# Substitutions in a minibinder directed at a Stenotrophomonas AP2 domain-containing protein

The target is an AP2 domain-containing protein from Stenotrophomonas, possibly a single domain of it.

Target sequence: MRRKLGEWEVWSSVENDGGPTYRTAIWVKHEGRGIIRAHYLQGFRHNQAEEATRFIEQQLNDVTGVSVDGTLRIR

Starting minibinder sequence: SNESEEEGSFEFNTRDTAATARFIQRVRDRLRRAEARARRERASGGRQRKLERIRERIERNAARLKKDPSDAEAFQPLAGYLLQLLQ

Every structure and outcome described here is a computed prediction, and none comes from a laboratory measurement.

1. The variant p.Glu5Tyr/p.Asn13Asp leaves predicted affinity about the same. It trades an acid for an aromatic ring in a binder loop and adds an acid to the binder's first strand. Neither it nor the starting design is placed reliably on the target, so there are no contacts to interpret. The starting design remains the incumbent.

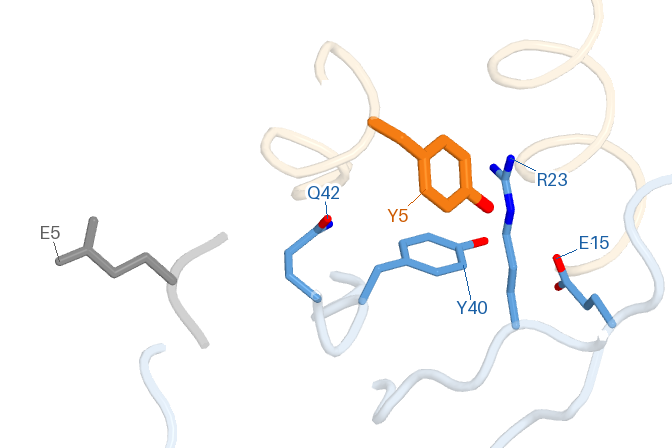
The p.Glu5Tyr site near target Glu15, Arg23, Tyr40 and Gln42, with the old binder laid onto the new pose; in close-ups the old side chain is gray, the new one orange and target residues blue. The close-ups each come from a single predicted structure, whose polar contacts are dashed; the text goes by what most predictions agree on, which may be fewer bonds.

2. The pair p.Arg15Glu/p.Gln76Asn is disfavored by the calculation. One substitution reverses a charge in the loop after the binder's first strand, and the other shortens an amide side chain in its third helix. With the pose still uncertain, contacts cannot explain the decline, and neither substitution is kept.

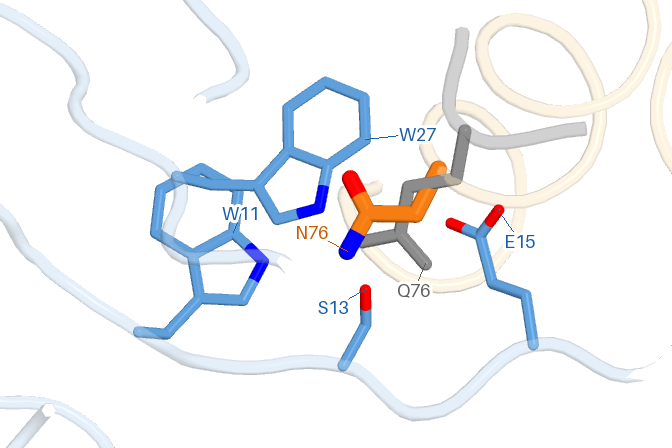
The p.Gln76Asn site with target Trp11, Ser13, Glu15 and Trp27.

3. With p.Glu6His/p.Glu7Met, the modelled interaction is essentially unchanged. Removing these acids where the binder's opening loop enters the strand makes the segment less negative, but yields no dependable pose. The incumbent stands.

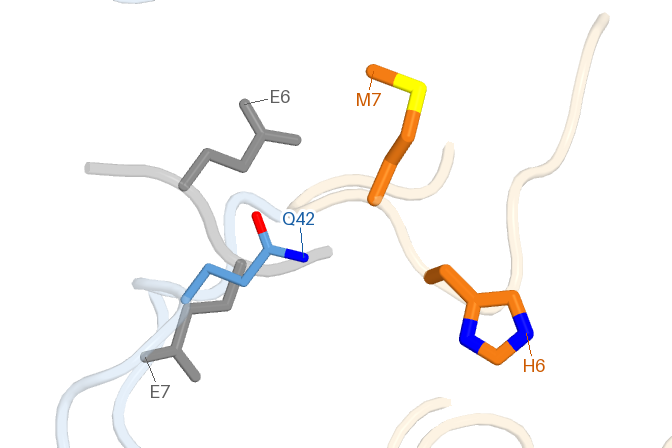
The p.Glu6His/p.Glu7Met sites near target Gln42, with the old binder laid onto the new pose.

4. The variant p.Glu7Lys/p.Glu11Gln also makes no appreciable difference to predicted binding. The binder strand becomes more positive, through a charge reversal and an acid-to-amide change, yet its placement remains unresolved. Both substitutions are dropped.

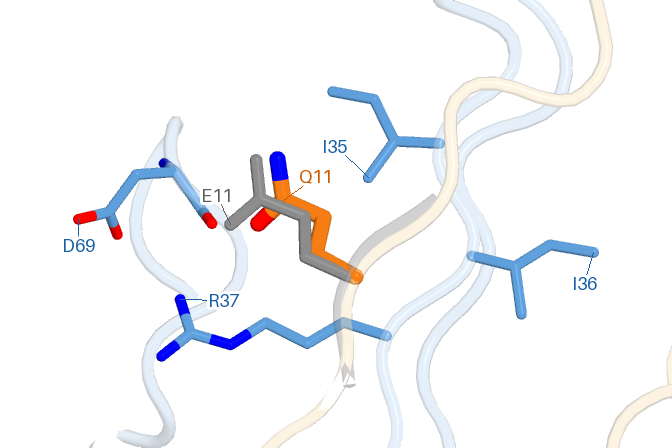
The p.Glu11Gln site with target Ile35, Ile36, Arg37 and Asp69.

5. Predicted affinity holds level with p.Glu7Pro/p.Arg15Lys. Proline restricts the backbone at the start of the binder strand, while lysine preserves the positive charge in the following loop. Again no trustworthy complex emerges, and the incumbent is unchanged.

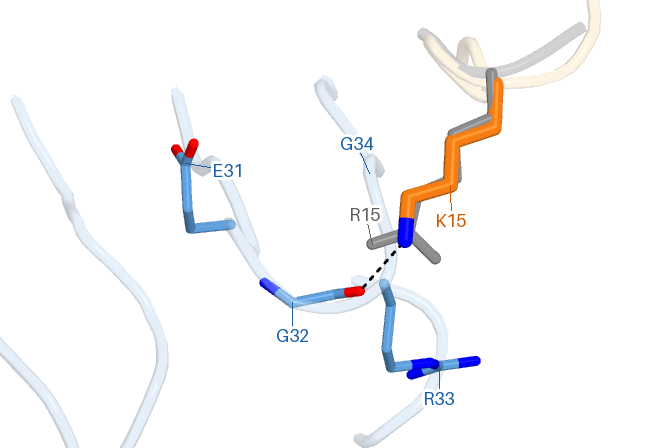
The p.Arg15Lys site with target Glu31, Gly32, Arg33 and Gly34.

6. The single substitution p.Phe75Glu is predicted to weaken binding. It replaces an aromatic ring in the binder's third helix with a carboxylate. The decline may mean that a nonpolar surface is useful here, although no reliable pose is available to test that inference. Binder Phe75 stays.

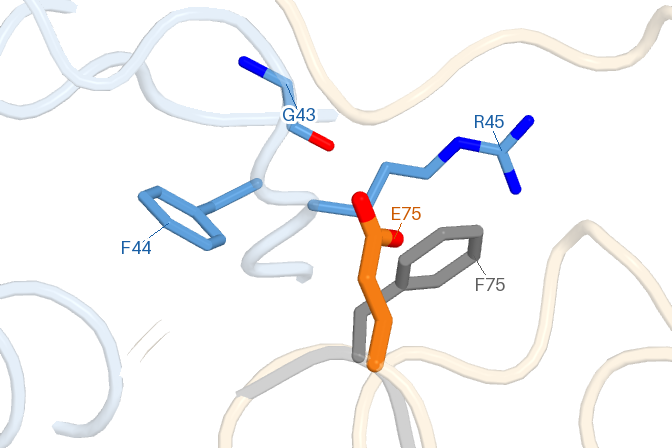
The p.Phe75Glu site near target Gly43, Phe44 and Arg45, with the old binder laid onto the new pose.

7. With p.Glu6Asp/p.Phe75Tyr, the modelled interaction gets much stronger, and the variant becomes the incumbent. The binder now has a defined position, with its Tyr75 resting against target Trp27 and Ile36, while its loop residue Asp6 makes no consistent contact. Tyrosine retains a ring suited to this nonpolar patch and adds a hydroxyl, though no hydrogen bond from that group is evident. The contacts point toward position 75, but the substitutions arrive together and neither can be given the credit alone.

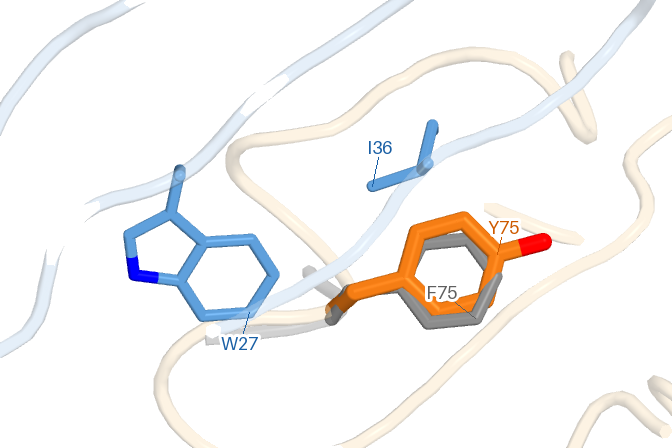
The p.Phe75Tyr site with target Trp27 and Ile36.

8. The calculation is indifferent to p.Gln84Tyr. Near the end of the binder's third helix, Gln84 only grazes target Asp17 and Arg23, whereas tyrosine lies against Asp17. A ring probably gains little beside this charged loop residue, and the glutamine is retained.

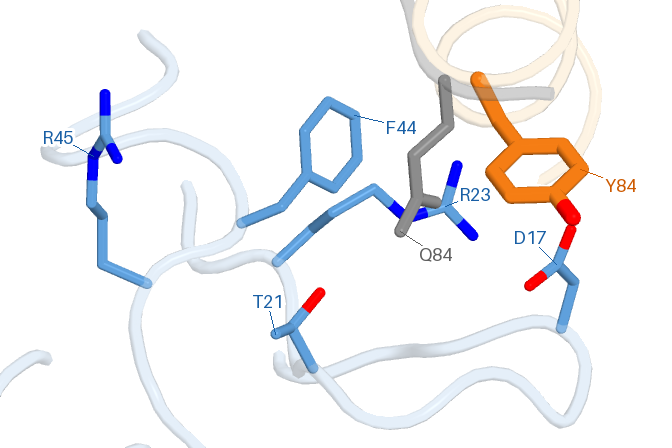
The p.Gln84Tyr site with target Asp17, Thr21, Arg23, Phe44 and Arg45.

9. Predicted affinity falls sharply with p.Ala72Tyr. In the incumbent, Ala72 of the binder's third helix sits against target Trp11 and Ile36. Tyrosine keeps those neighbors, reaches target Lys29 and Arg2, and forms a hydrogen bond with the latter; binder Asn13 also meets target Ile35. However, the backbone hydrogen bond between binder Ser70 and target Lys29 disappears. The large ring plausibly disturbs the seating of the helix at a spot that accommodates a methyl group, so that additional contacts give a poorer fit. Alanine is kept.

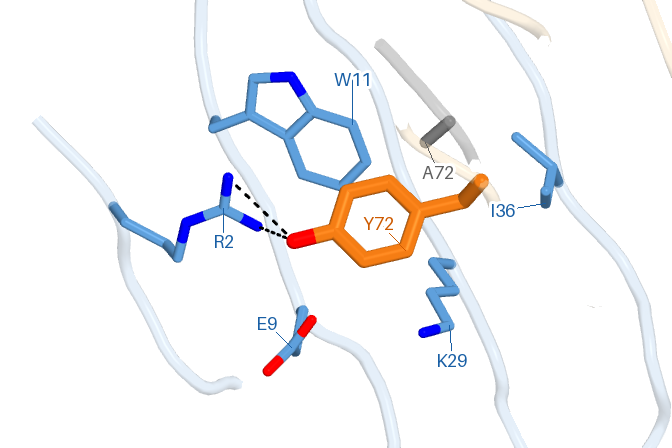
The p.Ala72Tyr site with target Arg2, Glu9, Trp11, Lys29 and Ile36.

10. The substitution p.Gly8Arg is predicted to strengthen binding and is carried forward. Gly8 in the binder strand already pairs its backbone with that of target Tyr40. Arginine preserves this hydrogen bond and lays its long side chain against target Gln42. Elsewhere, binder Lys50 gains a hydrogen bond to the backbone of target Gly18, which binder Gln84 now also touches. The benefit may come from the added packing, from replacing flexible glycine with a residue better suited to a strand, or from both.

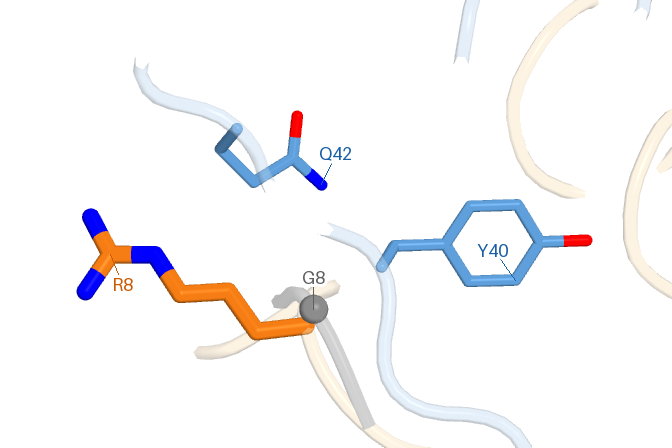
The p.Gly8Arg site with target Tyr40 and Gln42.

11. The variant p.Tyr75His/p.Ala79His is strongly disfavored. In the incumbent's third helix, Tyr75 covers target Trp27 and Ile36, and Ala79, one turn along, meets target Tyr40. With both histidines present, the binder can no longer be placed with confidence. Histidine is smaller and more polar than tyrosine but much bulkier than alanine, so lost nonpolar contact and crowding are both possible causes. Neither substitution is adopted.

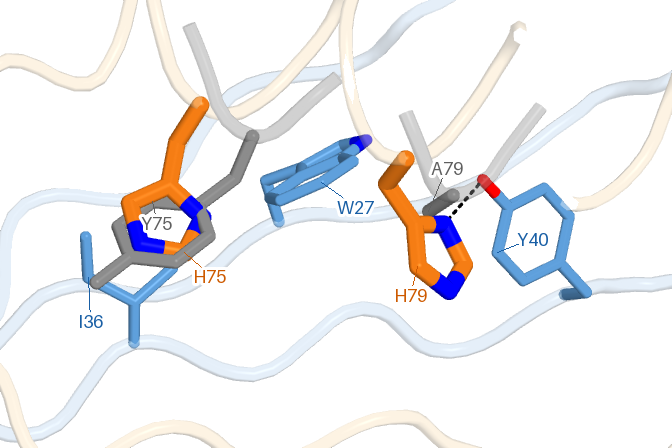
The p.Tyr75His/p.Ala79His sites with target Trp27, Ile36 and Tyr40.

12. The modelled interaction gets much weaker with p.Phe12Leu. Phe12 in the binder strand both forms a backbone hydrogen bond with target Ile36 and presses its ring against target Trp27 and Ile36. Leucine keeps only the backbone bond. Binder Ser9 also loses its hydrogen bonds to target Arg37 and the Ala38 backbone, and binder Thr14 no longer packs against target Gly34. Hydrophobicity alone therefore seems insufficient: the reach and flat face of the ring probably help seat the whole strand. Phenylalanine is retained.

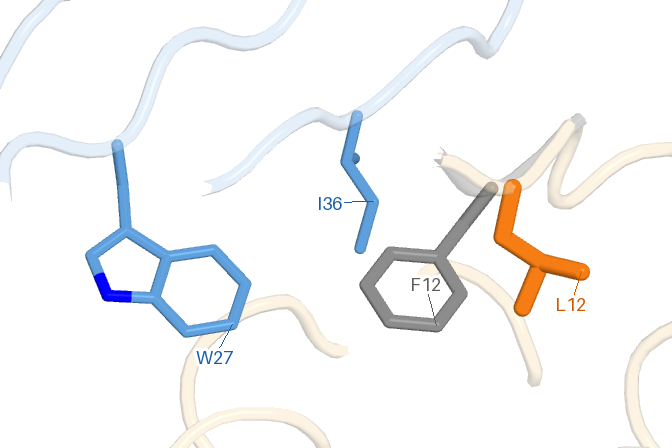
The p.Phe12Leu site with target Trp27 and Ile36.

13. Predicted affinity rises with p.Ser9Thr/p.Glu11Phe, which becomes the incumbent. Binder Ser9 donates or accepts hydrogen bonds with target Arg37 and the Ala38 backbone; threonine gives these up and packs against target His39. At binder position 11, contact shifts from glutamate on target Arg37 to phenylalanine on target Ile35. Both new residues favor strand conformations and offer more nonpolar surface, which may outweigh the lost polar contacts. Their separate contributions are unknown.

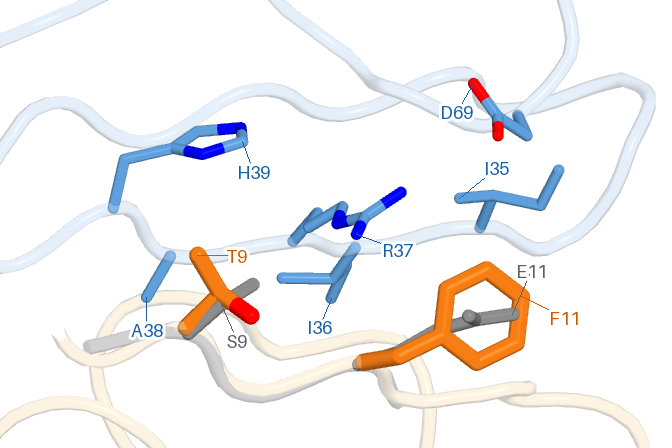
The p.Ser9Thr/p.Glu11Phe sites with target Ile35, Ile36, Arg37, Ala38, His39 and Asp69.

14. The pair p.Phe10Ile/p.Arg15Leu is predicted to weaken binding substantially. Isoleucine maintains the binder strand's backbone hydrogen bond with target Ala38, but loses the packing of Phe10 against target Ala38 and Tyr40. In the binder loop, Arg15 hydrogen-bonds to the backbone of target Gly32 and lies along target Arg33, whereas leucine, with no side-chain donor, merely brushes target Arg33 and Gly34. Either loss could account for the result, and the incumbent keeps both residues.

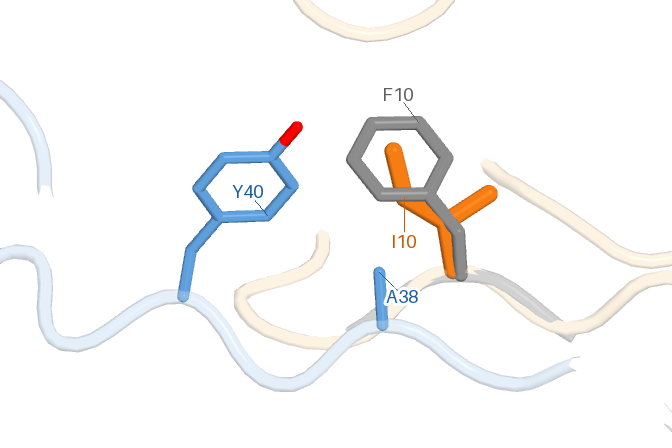
The p.Phe10Ile site with target Ala38 and Tyr40.

15. With p.Glu7Tyr/p.Phe12Pro, predicted affinity drops steeply. Binder position 7 exchanges contact with target Leu41 for contact with target Tyr40. Proline at binder position 12 loses both the packing on target Trp27 and Ile36 and the backbone bond to Ile36, scarcely reaching target Gly34. Backbone pairing of binder Arg8 with target Tyr40 and of binder Phe10 with target Ala38 also fails, as does the contact of binder Thr9 with target His39. New contacts, from binder Phe11 to target Trp27 and from binder Asn13 to target Arg33 and Gly34, suggest a displaced strand. Proline lacks an amide hydrogen and is the likelier cause, especially given variant 12, although the tyrosine is not tested alone. Both are discarded.

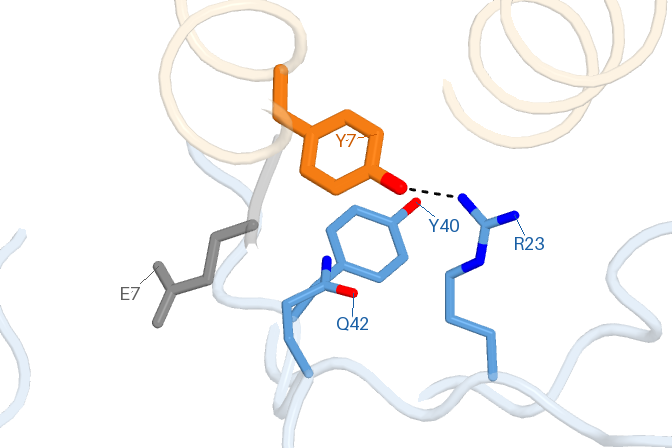
The p.Glu7Tyr site near target Arg23, Tyr40 and Gln42, with the old binder laid onto the new pose.

16. The substitution p.Gln76Asp leaves the modelled interaction about as strong as before. Gln76 in the binder's third helix hydrogen-bonds to target Trp11 and rests on target Trp27. Aspartate stays on Trp27 and replaces the Trp11 bond with a salt bridge and a backbone hydrogen bond to target Arg23, plus a hydrogen bond to target Tyr40. It also approaches the like-charged target Glu15. Binder Arg15 gains contact with target Gly34, but binder Phe10, Phe12 and Leu83 lose packing on target Ala38, Trp27 and Arg23, respectively. These gains and losses appear to cancel, and the incumbent stands.

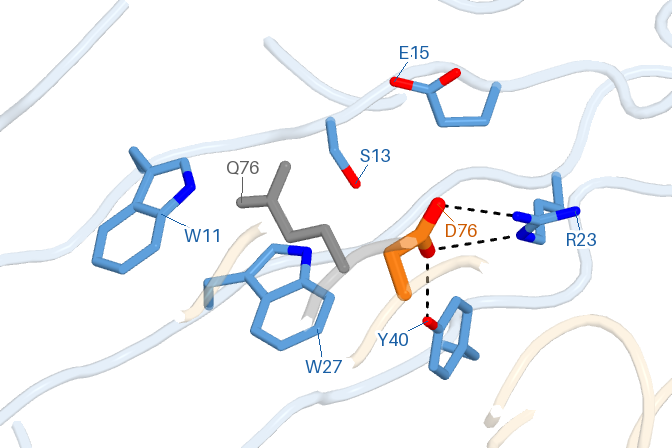
The p.Gln76Asp site with target Trp11, Ser13, Glu15, Arg23, Trp27 and Tyr40.

The best design overall is variant 13, which carries p.Glu6Asp/p.Gly8Arg/p.Ser9Thr/p.Glu11Phe/p.Phe75Tyr. Its interface is modelled with confidence, and its predicted binding is far stronger than that of the starting design.

Final sequence: SNESEDERTFFFNTRDTAATARFIQRVRDRLRRAEARARRERASGGRQRKLERIRERIERNAARLKKDPSDAEAYQPLAGYLLQLLQ

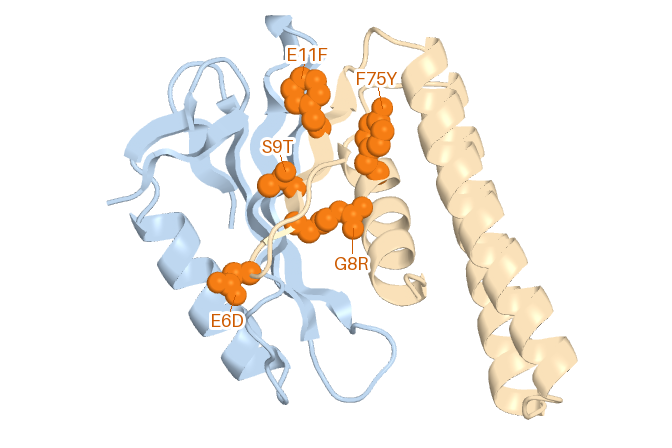
The whole final complex, with the target pale blue, the binder pale orange and side chains that differ from the start shown as orange spheres.

The predictions favor a binder that pairs a strand with the target segment from Gly34 to Gly43 and lays a helix over the adjoining nonpolar surface. Binder positions 6, 8, 10, 12 and 14 supply the backbone hydrogen bonds. Along that stretch, the favored side chains are arginine rather than glycine at 8, phenylalanine at 12 against target Trp27 and Ile36, and threonine at 9 together with phenylalanine at 11 against target His39 and Ile35. A ring at binder position 10 and a hydrogen-bond donor at 15 are worth preserving, although they are not tested separately.

On the binder helix, the calculations favor tyrosine at 75, also against target Trp27 and Ile36, flanked by a small residue at 72 and probably at 79. Binder Glu73 adds a salt bridge to target Arg2 and binder Leu83 packs on target Arg23 and Tyr40, though neither is varied. Binder position 76 tolerates glutamine or aspartate, and 84 glutamine or tyrosine. The changes to avoid, according to the predictions, are bulk at 72, an acid at 75, histidines at 75 and 79 together, loss of the ring at 12, and probably proline in the middle of the paired strand.